The surface this antibody Fv covers is mostly loops with a few helical residues, combining a nonpolar patch with several glutamates. It belongs to small ribosomal subunit protein uS19 from Xanthobacter autotrophicus. All structures and binding effects here are computed predictions, not measurements.

Target: MTRSVWKGPFVDGYLLKKAEAASGSGRRDVIKIWSRRSTILPQFVGLTFGVYNGHKHVPVNVSEEMIGHKFGEFAPTRTYYGHAADKKSKRR

Starting Fv: VH: QITLKESGPTLVKPTQTLTLTCTVSGFSLDEDWINWIRQPPGKALEWLGVILFNDYKKYNAAFMSRLTITKDNSKNQVVLTMNNMDPVDTATYYCARTGVTRSINYIDYWGQGTLVTVSS VL: DIQMTQSPSSLSASVGDRVTITCKASQDIRNYLAWYQQKPGKAPKLLIYDASNRYTGVPDRFSGSGYGTDFTFTISSLQPEDIATYFCQQRLQLSRTFGQGTKLEIK

Here is the predicted structure of the unmutated complex.
């Protein structure tokens, strides 16, 4: 069976396995993931994920209010440094 | 076709318990979430709480001592129970879907609502 | 909780007018904002999601913009059927909150 058998919101299967293992161990290690498209589920609350942004794994500590968001929403793809021209683009 | 319909009593006496049932069609309670929202006459919408696909619940802190949301996926029903009703709880009560698997993660479909009047 | 404040609380406009409503969040909510239309005696309908995207079946005259804390909803040419109360709503948090609403009337 494919991972598409999962009935809830989309979550990559490897992410579910890593999260399950981390919860069972009681360790507070950062769980490295590349799946920016996976949905934050209630069982992930209290775990910290290192979410890949194309350069590094950004630490994301999952809180209850983040449920339903995707992991990538909390790991921006580029650090903004700002310069004079950026005043026109600050909306994004 | 996605539908939600609230059913239950329209008149409740103070101190009584309100029970409302939301019957859904056209989507799965195994996937999408159901919110309860109320609107006192002429006033703003108040979010009461949500039940998720896996029965995880979140309640508005102002109501959580009186509020229970449960569901039965096989019956396509979500039930709101609110204890110790008071005249200030008079409102139109809505159930509403948050589409999570295929949609935009916003409340996108609402029931028609049911007016519940709390009076002696 | 995140407070959503709408302005104005009410307004009157003529058919064909451009109408603008604002919504301010008490903290940065990125683009996680929706606009709803509620006609008298009816349930709200979703018009705009993610601050600027029209929901399915929503006419082109409805639009939204904004990011962070300041958001704008616009009706480019008011139609008689647009008489309603309009609400913003944030979805940054699981605990959703709504703006107080803006009642729109036709002159």
């Amino acid at each position: 069976m494919t991972r598409s058998v999962w009935k809830g919101p989309f979550v990559d299967g490897y992410l579910l396995k890593k999260a399950e293992a981390a919860s069972g161990s009681g360790r507070r290690d950062v769980i490295k993931i590349w799946s920016r498209r996976s949905t934050i589920l209630p069982q992930f609350v209290g775990l910290t994920f290192g979410v890949y942004n194309g350069h590094k794994h950004v630490p994301v500590n999952v809180s209850e209010e983040m449920i339903g968001h995707k992991f990538g929403e909390f790991a921006p793809t580029r650090t903004y440094y700002g310069h004079a021209a950026d005043k026109k683009s600050k909306r994004r | 076709q996605i539908t939600l319909k609230e059913s239950g009593p329209t008149l409740v006496k103070p101190t009584q318990t309100l029970t409302l049932t939301c019957t859904v069609s056209g989507f799965s309670l195994d996937e999408d979430w159901i919110n309860w929202i109320r609107q006192p006459p002429g006033k703003a919408l108040e979010w009461l709480g949500v039940i998720l696909f896996n029965d995880y619940k979140k309640y508005n802190a102002a109501f959580m001592s009186r509020l229970t949301i449960t569901k039965d996926n096989s019956k396509n029903q979500v039930v709101l129970t609110m204890n110790n009703m008071d005249p200030v709880d008079t409102a139109t009560y809505y159930c509403a879907r948050t589409g999570v698997t295929r949609s935009i993660n916003y409340i996108d479909y609402w029931g028609q609502g049911t007016l519940v009047t709390v009076s002696s | 909780d995140i407070q959503m404040t709408q302005s104005p609380s009410s307004l009157s406009a003529s058919v064909g007018d451009r109408v603008t409503i604002t919504c301010k969040a008490s903290q940065d909510i990125r683009n996680y904002l929706a606009w709803y239309q509620q006609k008298p005696g009816k349930a709200p309908k979703l018009l705009i999601y993610d601050a600027s995207n029209r929901y399915t079946g929503v006419p082109d005259r409805f639009s939204g913009s904004g990011y962070g804390t300041d958001f704008t909803f616009t009706i480019s040419s008011l139609q008689p059927e647009d008489i309603a109360t309009y609400f913003c709503q944030q979805r940054l948090q699981l605990s959703r909150t709504f703006g107080q609403g803006t009642k729109l009337e036709i002159k």

Numbering is sequential along each chain, and residues without a heavy-chain or light-chain label are the target's. Initially, heavy-chain CDR-H2 covers Trp6, Pro9, Leu41 and Pro42, while the light-chain loops meet Glu65, His69 and Glu73. Each step is built on and compared with the reference, the best design so far.

Step 1. With heavy-chain Trp33→Ser + light-chain Gln93→Arg, the binder is predicted to hold the target less firmly. The tryptophan rests against Ile67 and Gly68, and the glutamine against Glu65. The variant cannot be placed reliably, so lost aromatic packing is only a plausible explanation.

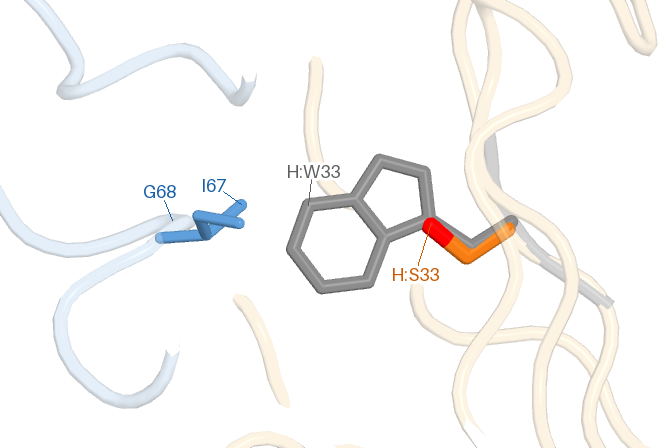
Heavy-chain Trp33→Ser overlaid on the reference pose, with the old side chain gray, the new one orange, and target Ile67 and Gly68 blue. Dashes in these pictures mark polar contacts in a single prediction; some don't hold up in repeat predictions, and the text doesn't count them.

Step 2. Incorporating heavy-chain Leu52→Lys + Asn54→Asp is expected to reduce affinity sharply. The leucine lies against Pro42, and the asparagine grazes Pro42 and Gln43. No trustworthy complex emerges, though charges beside a nonpolar proline could be costly to strip of water.

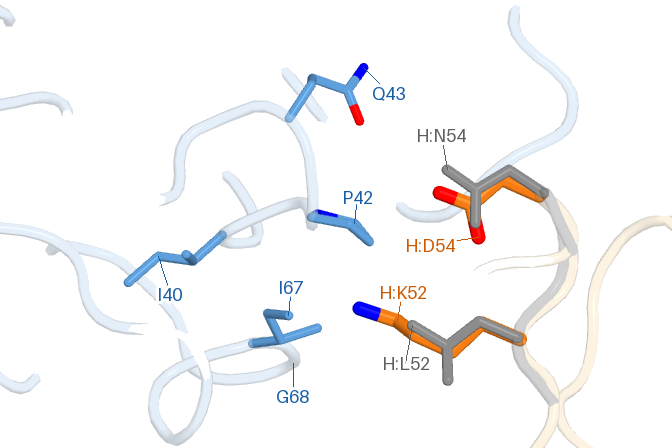
Heavy-chain Leu52→Lys + Asn54→Asp overlaid on the reference pose near Pro42, Gln43 and Ile67.

Step 3 is heavy-chain Tyr56→Glu + light-chain Ser95→Asp. Predicted affinity: much worse. The tyrosine contacts Pro42 and Ile67 and hydrogen-bonds to Glu64, while the serine hydrogen-bonds to Glu65. The new geometry is uncertain, but acids facing those glutamates would probably be repelled.

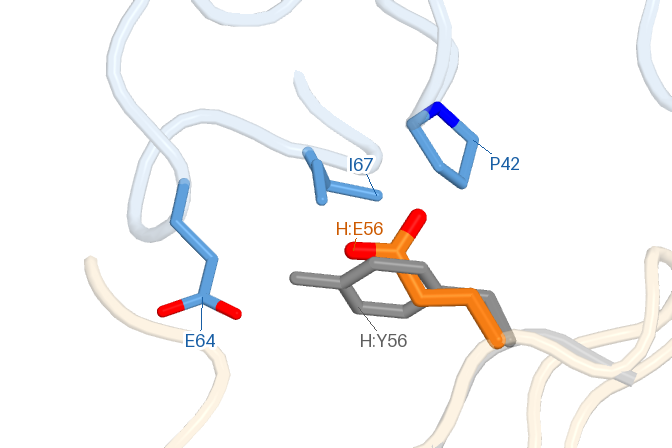
Heavy-chain Tyr56→Glu overlaid on the reference pose near Pro42, Glu64 and Ile67.

Step 4. With light-chain Leu92→Asn, the modelled binder holds the target more firmly and becomes the reference. Either residue at this CDR-L3 position hydrogen-bonds to His69 through its own backbone, so the contacts do not explain the gain.

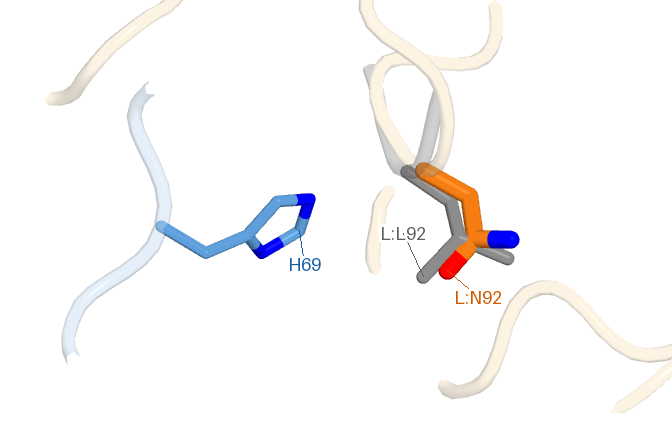
Light-chain Leu92→Asn beside His69.

Step 5. Incorporating heavy-chain Asn54→Tyr + Ser103→Lys is predicted to boost affinity, and both carry forward. Where the asparagine hardly reached the target, the tyrosine lies along Trp6, Lys7, Gly8, Pro9 and Leu41 and hydrogen-bonds to the Pro9 backbone. The lysine, in CDR-H3, brushes His69, whereas the serine had no consistent partner.

The pose also shifts: heavy-chain Phe53 trades Trp6 for Thr39 and Gly68, and heavy-chain Tyr56 gains a hydrogen bond to Gln43. A ring covering the nonpolar patch looks helpful, but this step cannot separate the two replacements.

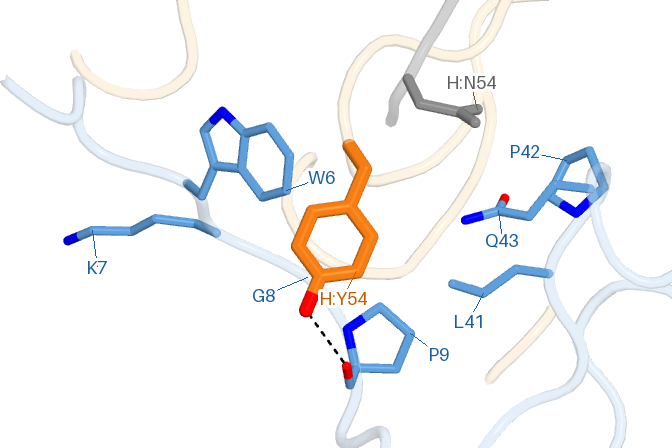
Heavy-chain Asn54→Tyr beside Trp6, Lys7, Gly8, Pro9 and Leu41.

Step 6 is heavy-chain Phe53→Ala + Lys103→Asn. Computed affinity: much worse. The phenylalanine sits among Pro9, Thr39, Leu41 and Gly68, while the lysine only skims His69. Alanine probably leaves a nonpolar gap, although there is no dependable model of this double variant to confirm it.

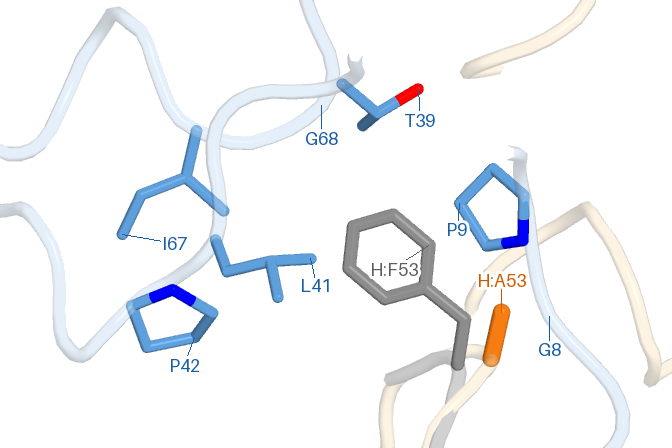
Heavy-chain Phe53→Ala overlaid on the reference pose near Pro9, Thr39, Leu41 and Gly68.

Step 7. With heavy-chain Asp30→Thr + Tyr54→Glu, the binder is expected to hold the target far less firmly. The aspartate's contact with Lys7 fades with threonine, and the glutamate keeps none of the tyrosine's contacts. The pose shifts, and heavy-chain Tyr56 loses its bond to Gln43.

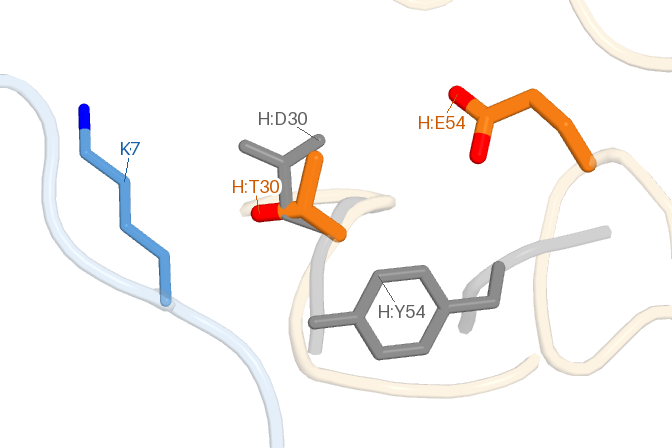
Heavy-chain Asp30→Thr + Tyr54→Glu near Lys7, with the reference overlaid on the new pose.

Step 8. Incorporating heavy-chain Asp30→Thr alone is predicted to leave affinity about the same, so the reference stands. Threonine leans on Lys7 just as aspartate does. That points to the glutamate as the problem in step 7, probably because a carboxylate substitutes poorly for a ring against Trp6 and Leu41.

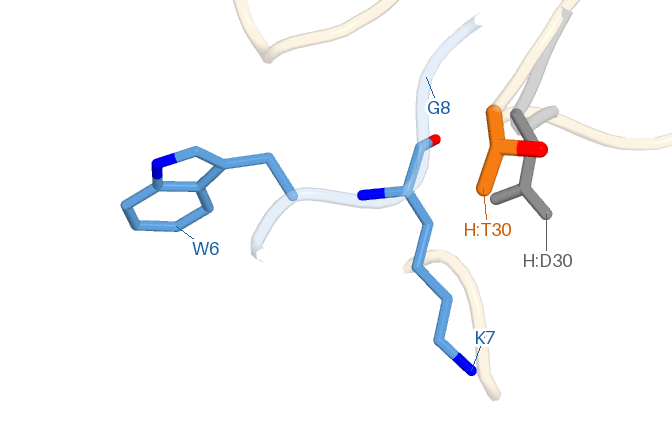
Heavy-chain Asp30→Thr beside Trp6, Lys7 and Gly8.

Step 9 is heavy-chain Tyr54→Phe. Modelled affinity: worse. The ring still meets Trp6 and Leu41, but loses its packing along Lys7, Gly8 and Pro9 and the bond to the Pro9 backbone. Only a hydroxyl has been removed, which suggests that it anchors the ring along this loop.

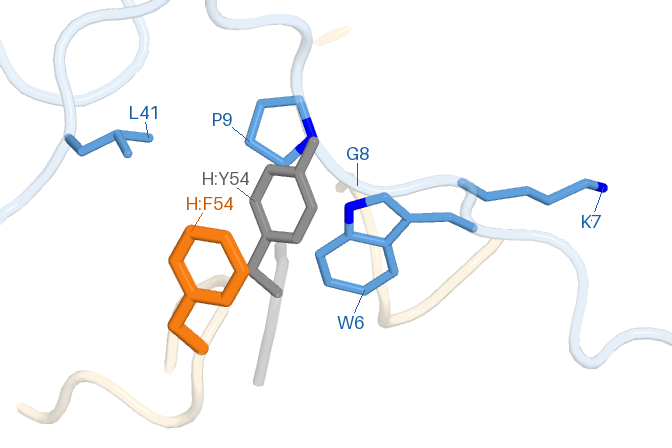
Heavy-chain Tyr54→Phe beside Trp6, Pro9 and Leu41.

Step 10. With heavy-chain Tyr56→Asp + light-chain Asn92→Glu, the predicted hold is far weaker. In the reference, the tyrosine covers Pro42 and bonds to Gln43, and the asparagine sits at the edge of Glu64 and Glu65. The variant's placement is unresolved, but lost packing and charge repulsion could both contribute.

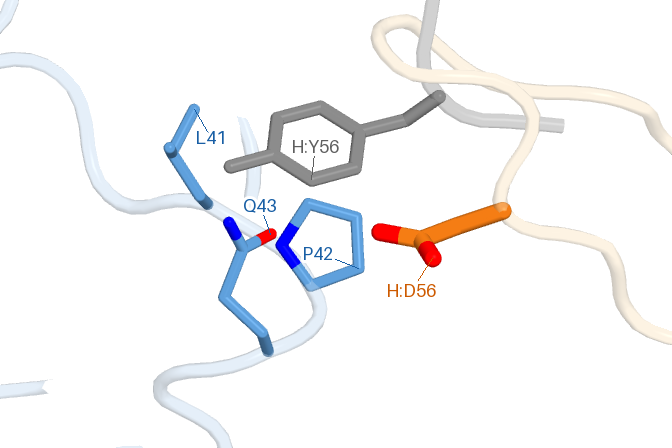
Heavy-chain Tyr56→Asp beside Leu41, Pro42 and Gln43.

Step 11. Incorporating heavy-chain Phe53→His + Tyr56→Phe is expected to reduce affinity greatly. Histidine is more polar than the ring that contacts Pro9 and Leu41, and phenylalanine lacks a hydroxyl to offer Gln43. The new contacts cannot be assigned with confidence, but keeping both positions aromatic appears insufficient.

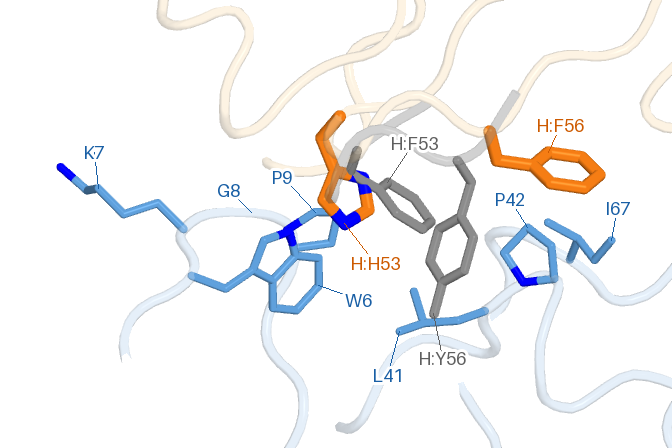
Heavy-chain Phe53→His + Tyr56→Phe beside Pro9, Leu41, Pro42 and Ile67.

Step 12 is heavy-chain Tyr54→Asn + light-chain Arg91→Leu. Predicted affinity: much worse. This removes both the ring spanning Trp6 to Pro9 and the arginine that hydrogen-bonds to the Glu65 backbone. No reliable arrangement is found, and either loss could be responsible.

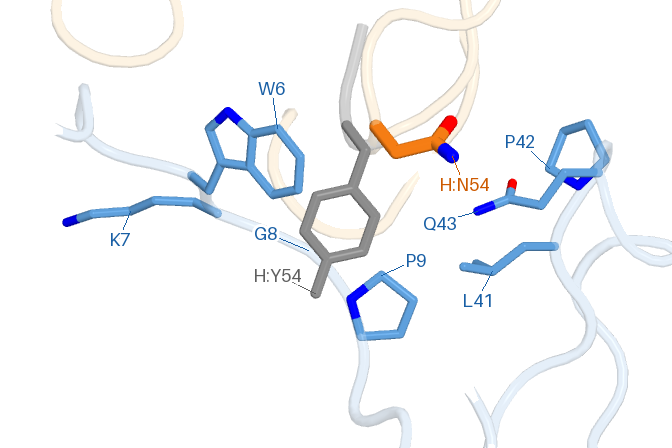
Heavy-chain Tyr54→Asn overlaid on the reference pose near Trp6, Pro9 and Leu41.

Step 13. With light-chain Arg91→Gln alone, the modelled binder holds the target far less firmly. Glutamine loses the Glu65 backbone bond and merely grazes His69. The pose shifts, and a salt bridge gained between heavy-chain Lys58 and Glu64 does not compensate. Arginine's reach and positive charge probably both suit this acidic stretch.

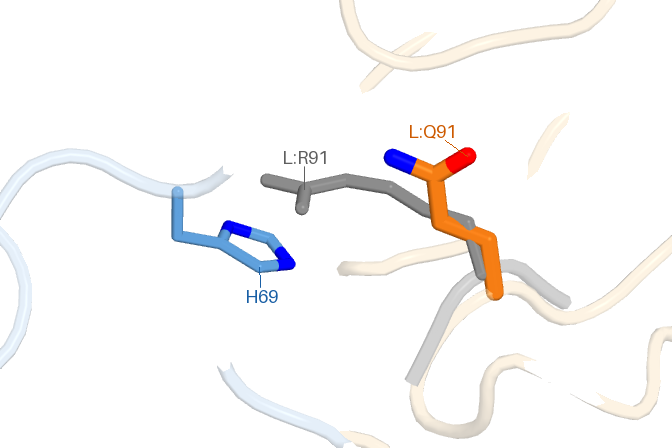
Light-chain Arg91→Gln near His69, with the reference overlaid on the new pose.

Step 14. Incorporating heavy-chain Asn105→Tyr is predicted to reduce affinity. The asparagine hydrogen-bonds to the Ile67 backbone and rests against His69, whereas the tyrosine meets Glu64 and Glu65 in a different pose altogether. The ring may be too bulky for the site the small amide occupies.

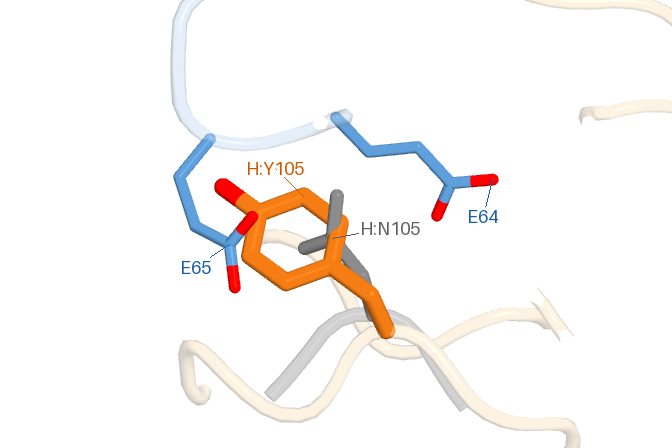
Heavy-chain Asn105→Tyr near Glu64 and Glu65, with the reference overlaid on the new pose.

Step 15 is heavy-chain Asn105→Ser + light-chain Arg91→Tyr. Computed affinity: much worse. The bonds to the Ile67 and Glu65 backbones disappear, with serine only brushing His69 and tyrosine finding no stable partner. As the pose shifts, heavy-chain Tyr54 also loses Lys7 and Gly8. Both new residues can donate hydrogen bonds, so length and geometry seem to matter too.

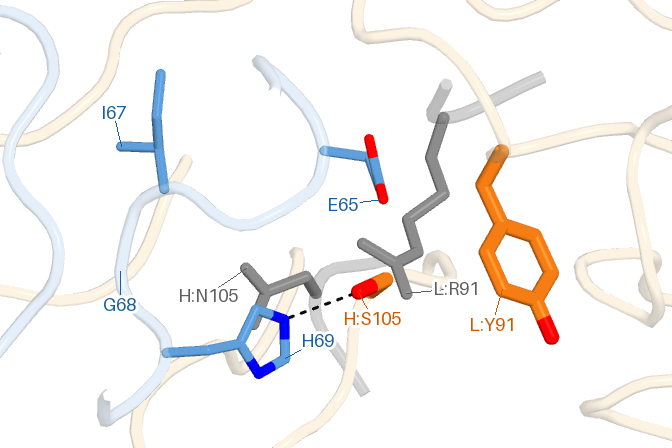
Heavy-chain Asn105→Ser + light-chain Arg91→Tyr beside Glu65, Ile67 and His69.

Step 16. With light-chain Arg30→Asn, the binder is expected to hold the target about as firmly, and the reference is unchanged. The arginine's salt bridge to Glu65 goes, and asparagine makes no lasting contact. Perhaps the bridge earns little more than it costs in lost hydration.

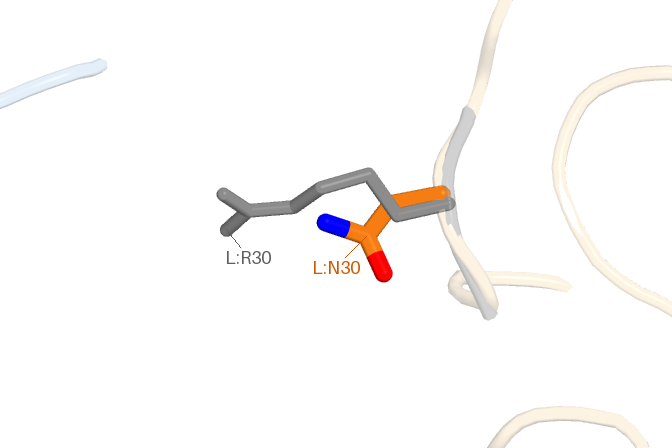
Light-chain Arg30→Asn with the reference overlaid on the new pose and no target residue near enough to draw.

Step 17. Incorporating heavy-chain Asp30→Tyr + light-chain Asn92→Leu is predicted to boost affinity, making this the reference. The tyrosine keeps the aspartate's contact with Lys7, which heavy-chain Tyr54 now releases. The leucine sits against Glu65 and forms a backbone-to-backbone hydrogen bond with it, where asparagine was only marginally in contact. This reverses step 4, but the pose has moved since then, and neither replacement can take sole credit.

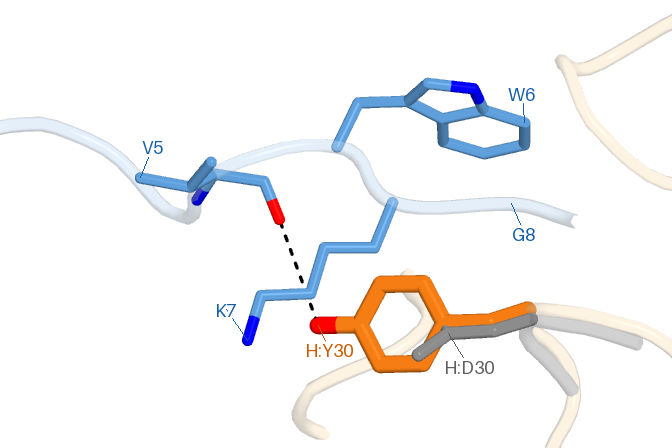
Heavy-chain Asp30→Tyr beside Val5, Trp6, Lys7 and Gly8.

Step 18 is heavy-chain Leu52→Tyr + light-chain Leu92→Tyr. Modelled affinity: much worse. The heavy-chain tyrosine presses against Pro42, which leucine only skimmed, but the light-chain tyrosine loses the backbone bond and most of the contact with Glu65. The pose shifts, possibly to accommodate the extra bulk.

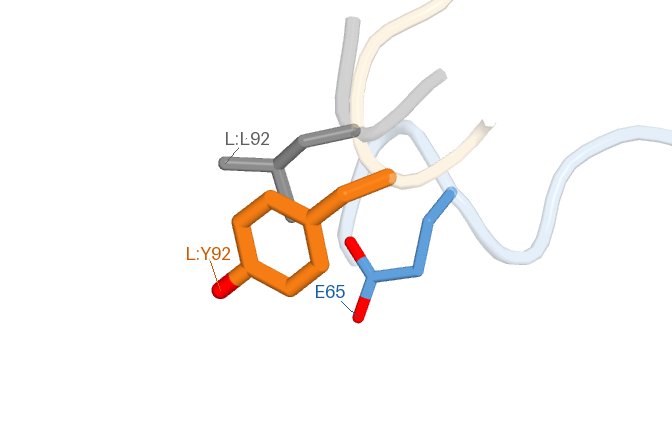
Light-chain Leu92→Tyr beside Glu65.

The best design overall comes from step 17. It is predicted to bind far better than the start, with a confidently modelled interface. Its net replacements are heavy-chain Asp30→Tyr + Asn54→Tyr + Ser103→Lys, and in this model the lysine forms a salt bridge with Glu73.

Final Fv: VH: QITLKESGPTLVKPTQTLTLTCTVSGFSLYEDWINWIRQPPGKALEWLGVILFYDYKKYNAAFMSRLTITKDNSKNQVVLTMNNMDPVDTATYYCARTGVTRKINYIDYWGQGTLVTVSS VL: DIQMTQSPSSLSASVGDRVTITCKASQDIRNYLAWYQQKPGKAPKLLIYDASNRYTGVPDRFSGSGYGTDFTFTISSLQPEDIATYFCQQRLQLSRTFGQGTKLEIK

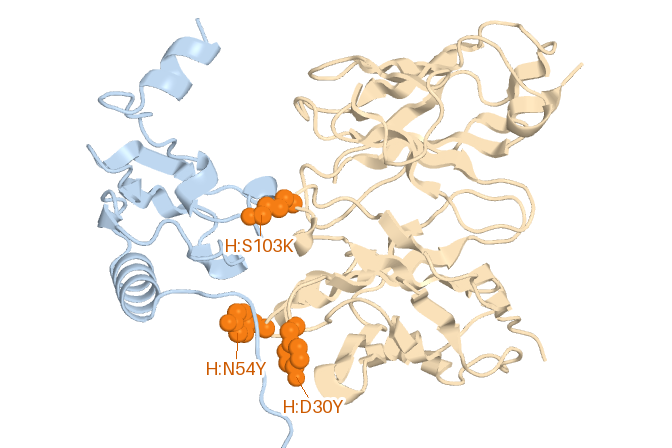
The whole final complex, with the target pale blue, the binder pale orange and the side chains that differ from the start as orange spheres.

For this target, the predictions favor an aromatic CDR-H2 over the nonpolar patch: heavy-chain Phe53 against Pro9 and Leu41, heavy-chain Tyr54 against Trp6 with its hydroxyl bonded to the Pro9 backbone, and heavy-chain Tyr56 at Pro42 and Gln43. Of these, only heavy-chain Tyr54 is tested by a single replacement. They also favor polar side chains that reach the target's backbone, namely long, cationic light-chain Arg91 at Glu65 and compact heavy-chain Asn105 at Ile67. Position 30 of either binder chain looks more forgiving.

The things to avoid, by the same predictions, are acids in place of the CDR-H2 tyrosines or beside Glu64 and Glu65, shrinking heavy-chain Trp33 or Phe53, and adding rings at heavy-chain 105 or jointly at heavy-chain 52 and light-chain 92. Most of those warnings rest on paired replacements, so they are less certain for any one position.